Target: STAS/SEC14 domain-containing protein from Bacteroidota

Target sequence: MNLYKNEFKNFDGMIYLNDEKVCIIYLKQKTTAYIAVEGFVDSATVRKLMMKTVELCSKMNVKSLLVDSSKLEVLRDEDVKWILQEVYPRFKLLPLKKIAYIKPGNTFGEISMKKLIPKNTSREFKQFSCIEEAEKWTYKSFNKINSSL

Starting minibinder sequence: MVKEETFNVDDFKVKIVIFDDGGIYVKVYDKESKSVMFQLLIQDGQVEVRSNGKKVKDEKVRKKFLERAKKLKNTEEDIEEFGEYVAEEFKKL

Folding the sequences together gives this model.
Amino acid sequence: MNLYKNEFKNFDGMIYLNDEKVCIIYLKQKTTAYIAVEGFVDSATVRKLMMKTVELCSKMNVKSLLVDSSKLEVLRDEDVKWILQEVYPRFKLLPLKKIAYIKPGNTFGEISMKKLIPKNTSREFKQFSCIEEAEKWTYKSFNKINSSL
Amino acid sequence: MVKEETFNVDDFKVKIVIFDDGGIYVKVYDKESKSVMFQLLIQDGQVEVRSNGKKVKDEKVRKKFLERAKKLKNTEEDIEEFGEYVAEEFKKL
């Protein structure tokens, strides 16, 4: 993933993972983890991305997660199932309160990501068409991150 | 093992991804504009075909692509030949 574009440069972002197709950036000023995925990623890369995201969220007491899937081509159904079964229960054990998804620009990517937004947990998960809207929702000053405790 | 190939056919780029379990993803897009003109996803015995983002519901079309995909042997020659087949056939939709 090429992170030399200046999108998070002004927020003193810490690069936690920077591989070819995936990245994790910690935004300390916002207590937020930004993760991005592009193209097609194999199951090993999906697991690395998600488990390192859990690690970061635990280590830094991250309150919110921005998932930038705007360039995602598709996730395999087995990887979607694995994320729902193994990753989401771990998020519930953390102070993480909000997850924002930035919608893929293609149909199969969008279908994959919609499967990751279970209907009965939607109040902590929200999908957006652009990063600006996702950031506004995530950073609301009077919307307590811990209100769901 | 996942195989990912991208190559040119006429004015298009054809991207083919072959999953470890034999699933297949294909995207055909215009070289210049990057407009996505055709997508095929085969996984778990299910087939989805999209032409210019719109789902193709014709059973004969879906079966055609599925039956051709079953012949794929995952060699580079076979993958390229499959890509050329797709680039020819999607235009007929």

All structures and outcomes here are computed predictions about the binding interface, not measurements.

## Step 1: F19G

What does F19G do in the binder's second strand?

Result: The predicted effect is negative. F19 rests against the target's F40 and R76, and with glycine the binder cannot be placed reliably. Removing the ring probably leaves a gap between those side chains. The starting design remains the running best.

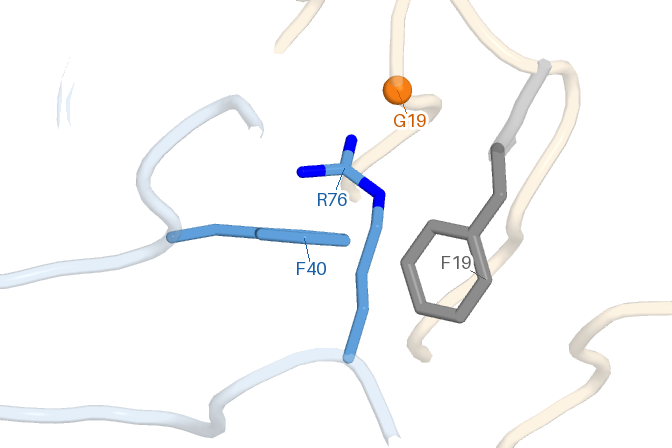
F19G is shown near target F40 and R76, with the old side chain gray, the new one orange and target residues blue. In every panel, a dashed line is a polar contact in that particular model; a bond that most other predictions lack is treated as absent in the text.

## Step 2: K27E+L41F

How does K27E+L41F, in the third and fourth strands, fare?

Result: The pair is predicted to be harmful and is dropped. Binder K27 forms a salt bridge with target E73, and binder L41 touches target F108. The variant's position is uncertain. Glutamate could repel E73, or phenylalanine could crowd F108, but the two effects cannot be separated.

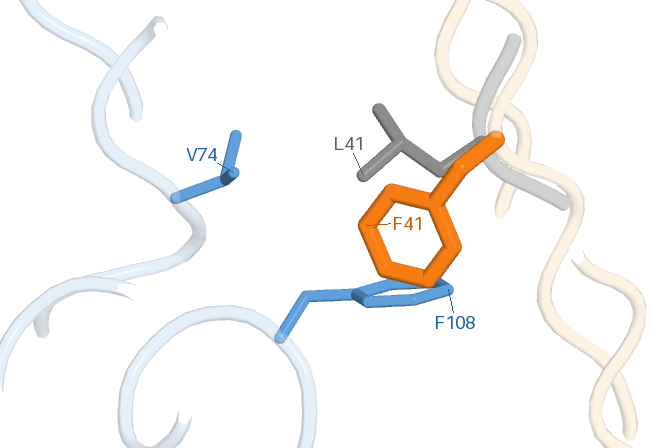
L41F is shown near target V74 and F108, with the variant laid onto the earlier design's pose.

## Step 3: Q39L

What follows from Q39L in the fourth strand?

Result: The substitution has a negative predicted effect and is not kept. Q39 lies against target F108, which might seem a good neighbor for leucine, yet no dependable binding arrangement emerges. That contact does not explain the outcome, though the polar tip of glutamine may matter.

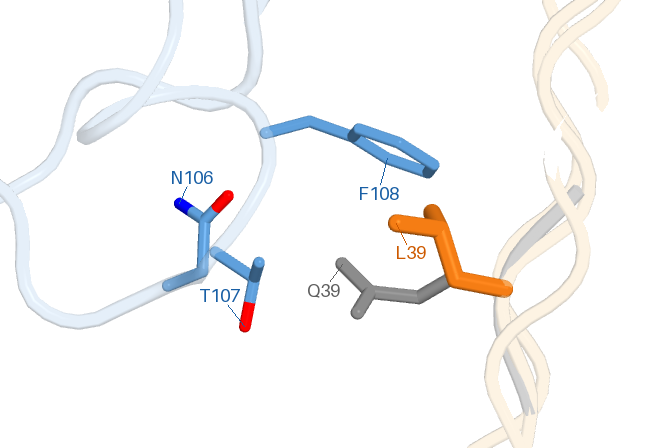
Q39L is shown near target N106, T107 and F108, overlaid on the earlier design's pose.

## Step 4: Q43H

Further along that strand, what does Q43H do?

Result: Histidine is predicted to be harmful, so glutamine stays. Binder Q43 touches target D77 and hydrogen-bonds to it, whereas the variant has no clear placement. A rigid ring may be unable to offer a hydrogen bond from where the flexible amide does.

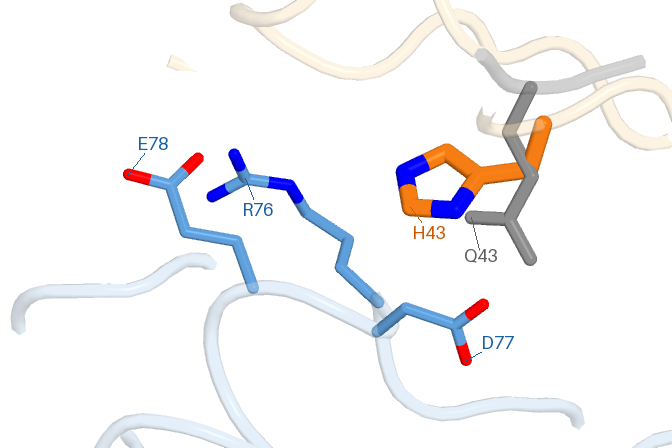
Q43H is shown with target R76, D77 and E78.

## Step 5: E4Y+Q39K

What happens with E4Y+Q39K, in the first and fourth strands?

Result: Together they have a negative predicted effect and are discarded. Binder E4 forms a salt bridge with target K21, which tyrosine cannot do, and lysine replaces the glutamine beside target F108. The resulting complex is uncertain, and either substitution could be responsible.

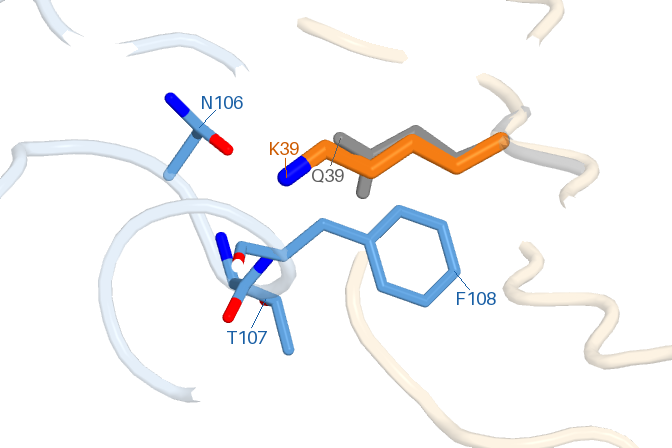
Q39K is shown near target N106, T107 and F108, superimposed on the earlier design's pose.

## Step 6: D20E+R50F

How does D20E+R50F, in a loop and the fifth strand, compare?

Result: The predicted effect is strongly positive, and this becomes the running best. Binder D20 only grazes target R76. The longer E20 forms a salt bridge with it and hydrogen-bonds to the side chain and backbone of target S43. Binder F50 keeps arginine's contacts with target T107 and F108 and adds I111, plausibly because an aromatic ring suits this largely nonpolar patch.

Elsewhere, binder K15 gains a salt bridge with target E73, and binder Q39 a hydrogen bond with target N106. Neither substitution can be credited alone.

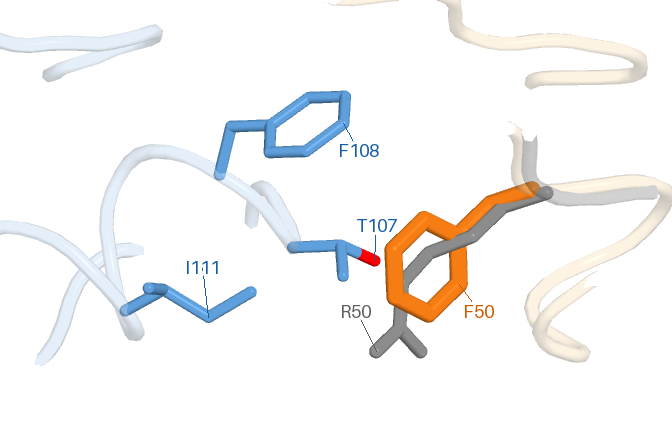
R50F is shown with target T107, F108 and I111.

## Step 7: K27G

What does K27G do in the third strand?

Result: It is predicted to be very harmful and is set aside. The salt bridge from K27 to target E73 disappears, and glycine makes no lasting contact. Hydrogen bonds from binder Y25 and Q39 to target N106 and T107, respectively, also go. Binder Y29 gains one to E73, apparently a poor replacement for a positive charge.

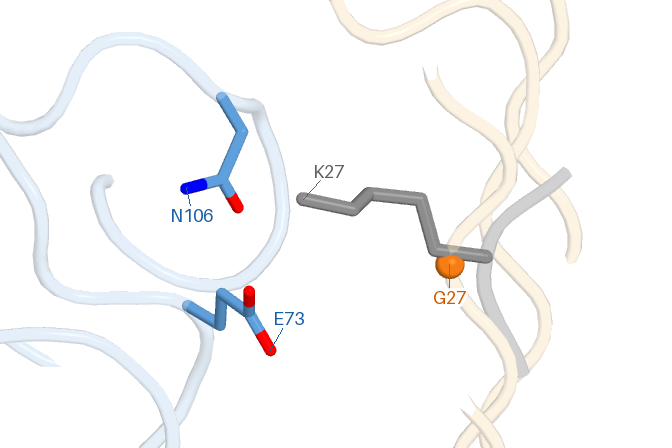
K27G is shown with target E73 and N106.

## Step 8: Q43E

How does the fourth strand respond to Q43E?

Result: A large negative effect is predicted, and Q43 is retained. It hydrogen-bonds to both the side chain and backbone of target D77, while the glutamate variant cannot be positioned with confidence. Glutamate has a similar shape but lacks the amide's donor group and probably repels D77. With step 4, this suggests that both geometry and chemistry matter here.

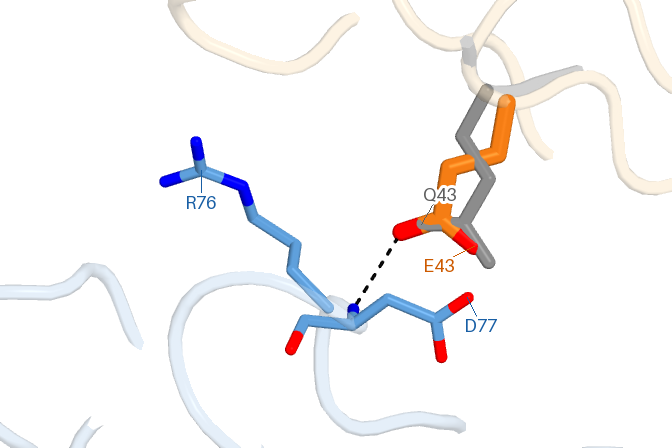
Q43E is shown with target R76 and D77.

## Step 9: L40A

What comes of L40A, also in the fourth strand?

Result: Alanine is predicted to be harmful, so leucine stays. Either residue at binder position 40 only brushes target F108, so the contacts do not account for the difference. Leucine may help support the binder's own fold.

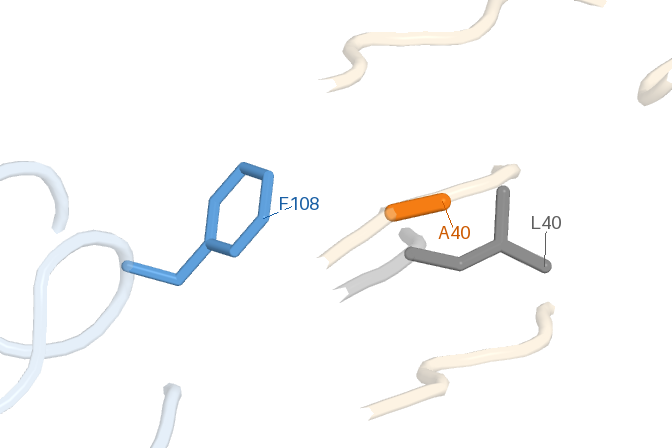
L40A is shown with target F108.

## Step 10: G23S

What is the effect of G23S in the third strand?

Result: Serine is predicted to be helpful and joins the running best. G23 has no persistent target contact, whereas S23 sits against target R76. Binder V2 gains contact with target V41, and binder E4 and K15 with target F40. Meanwhile, K15 loses its salt bridge with target E73, and binder Y25 no longer presses against that residue. The small side chain may fill a space beside R76 and adjust how the sheet sits.

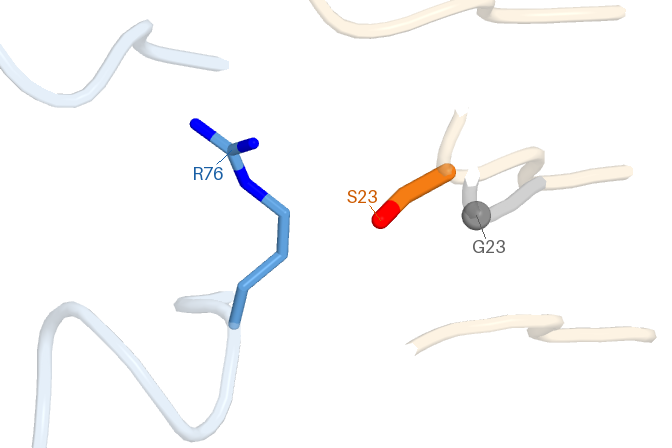
G23S is shown with target R76.

## Step 11: D21W+L41K

How does D21W+L41K, in a loop and the fourth strand, fare?

Result: The pair has a strongly negative predicted effect and is dropped. Binder D21 forms a salt bridge with target R76, although it also lies near the like-charged target E78. Binder L41 touches target F108. No reliable arrangement is found for the variant. Losing the bridge, adding a bulky ring or putting a charge beside F108 could each contribute.

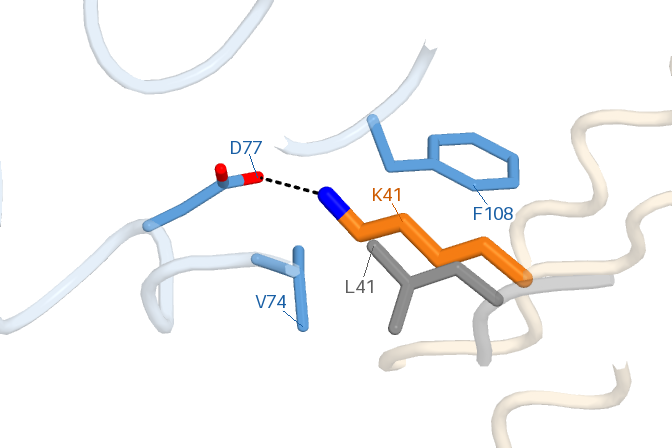
L41K is shown with target V74, D77 and F108.

## Step 12: Q39E

What does Q39E do in the fourth strand?

Result: It is predicted to be harmless but no improvement, so Q39 stays. Both residues hydrogen-bond to target T107 and touch F108. Binder F19, Y25 and L41 gain contact with target V74, while binder Y25 loses its hydrogen bond to target E73 and binder Q43 its contact with target R76. Glutamine and glutamate can both accept a hydrogen bond, unlike the leucine and lysine tried earlier, which may explain the tolerance.

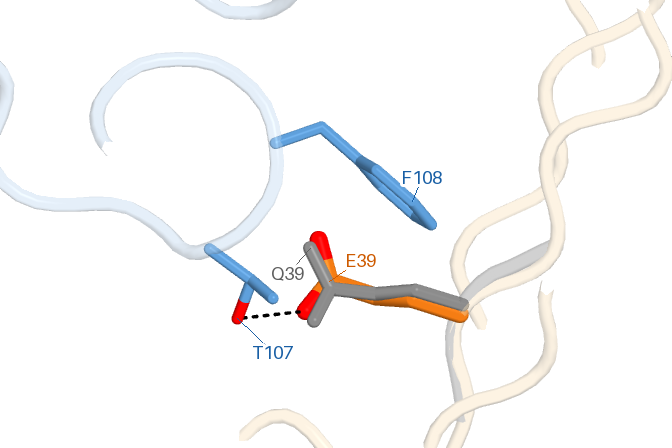
Q39E is shown with target T107 and F108.

## Step 13: F19M+Y25W

What follows from F19M+Y25W, in the second and third strands?

Result: This combination is predicted to be very harmful and is not kept. Binder F19 lies against target F40 and R76, while binder Y25 touches F40 and F108 and hydrogen-bonds to E73. The variant's placement is doubtful. Methionine lacks a flat ring, and tryptophan is larger and lacks the hydroxyl, so either might spoil the fit.

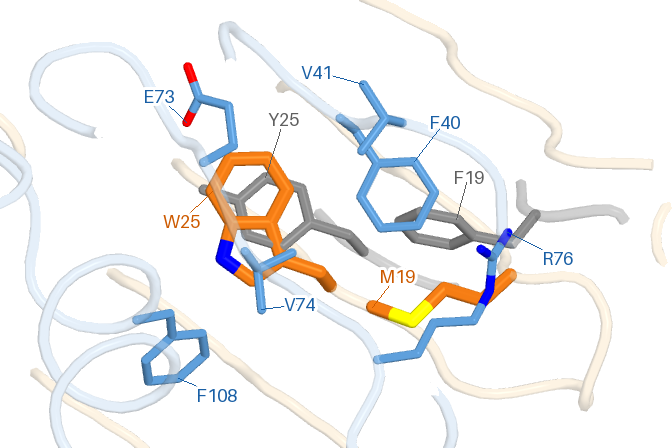
F19M+Y25W is shown with target F40, V41, E73, V74, R76 and F108.

## Step 14: Y25V

What about Y25V on its own?

Result: The predicted effect is negative, and tyrosine stays. Valine still touches target F40 but loses the F108 contact and the hydrogen bond to E73. Binder F19 gains contact with target V74, and binder Q43 loses contact with target R76. Tyrosine seems to have the right size and chemistry to link both target rings while bonding to the acid.

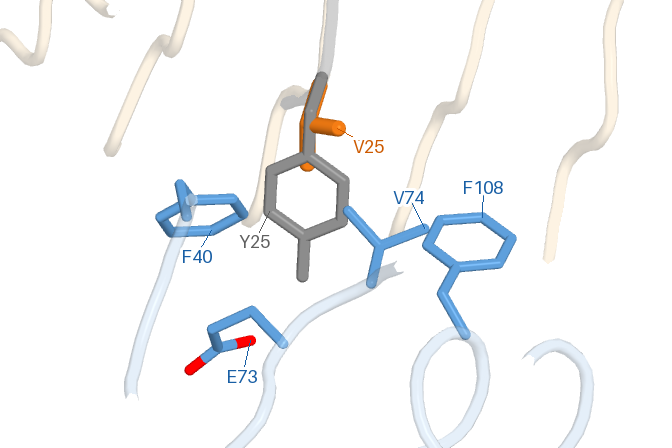
Y25V is shown with target F40, E73, V74 and F108.

## Step 15: E48D+D78S

How does E48D+D78S, in the fifth strand and second helix, compare?

Result: The predicted effect is neutral, leaving the running best unchanged. Binder residue 48 touches target F108 as either acid, and binder residue 78 has no regular target contact before or after. Binder Q43 loses its contact with target R76. The shorter acid appears to suffice beside F108.

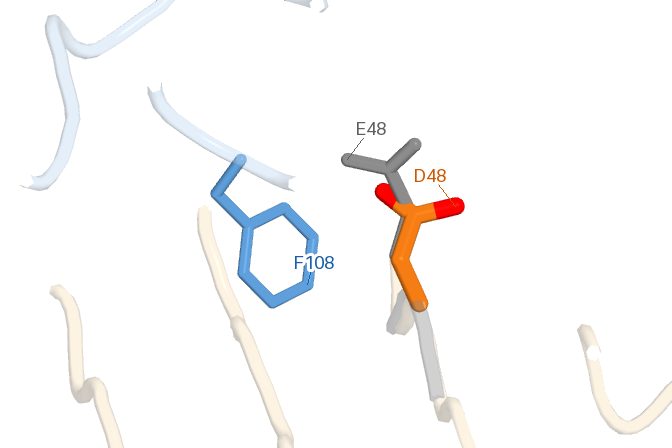
E48D is shown with target F108.

## Step 16: E4Q+E20Q

What does E4Q+E20Q do in the first strand and a loop?

Result: A strongly negative effect is predicted, and both glutamates stay. Binder Q4 loses the salt bridge with target K21 and only skims F40. Binder Q20 loses the salt bridge with target R76, the hydrogen bonds to S43 and the contact with D42. Binder V2 also parts from target V41. Since the shapes hardly change, charge is the likely cause, though each position's share is unknown.

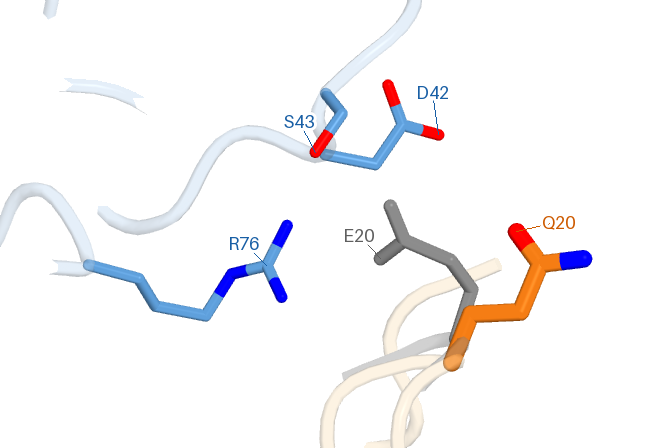
E20Q is shown with target D42, S43 and R76.

## Step 17: K27D+F50H

What happens with K27D+F50H, in the third and fifth strands?

Result: The pair is predicted to be very harmful and is discarded. Binder K27 pairs with target E73, and binder F50 covers target T107, F108 and I111. The variant has no trustworthy placement. Aspartate may repel E73, consistent with steps 2 and 7, and histidine may be too polar for its patch, but their effects are not separated.

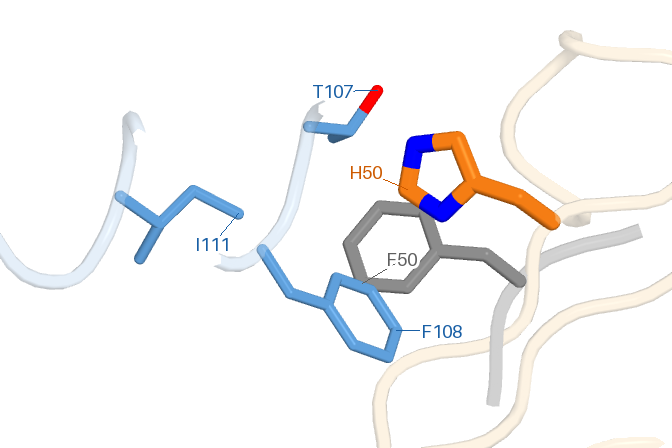
F50H is shown with target T107, F108 and I111.

## What the predictions favor

The best design overall comes from step 10 and carries D20E+G23S+R50F. It is predicted to be far better than the start, with a confidently modelled interface.

Final sequence: MVKEETFNVDDFKVKIVIFEDGSIYVKVYDKESKSVMFQLLIQDGQVEVFSNGKKVKDEKVRKKFLERAKKLKNTEEDIEEFGEYVAEEFKKL

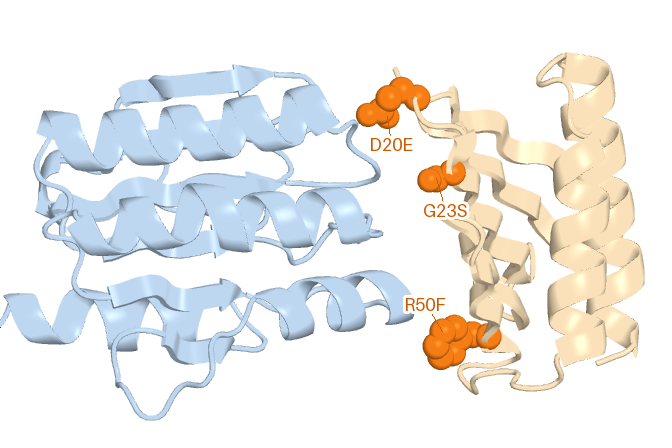
The whole final complex is shown with the target pale blue, the binder pale orange and side chains that differ from the start as orange spheres.

The predictions favor aromatic and nonpolar side chains around the target's F40 and F108: binder F19 against F40, Y25 spanning both, L41 beside F108, and F50 extending to I111. Around these, they favor matched charges, with binder K27 facing target E73, binder E4 facing target K21, and binder E20 and D21 facing target R76. Binder position 43 suits a neutral amide for target D77, position 23 a small serine beside R76, and position 39 glutamine or glutamate near T107.

The evidence is most direct for positions 19, 23, 25, 27, 39 and 43, which are tested singly; the other interface preferences rest on paired substitutions. The predictions argue against stripping the rings from binder positions 19 and 25, shortening L40, removing the charges that pair with the target, or placing an acid opposite target E73 or D77.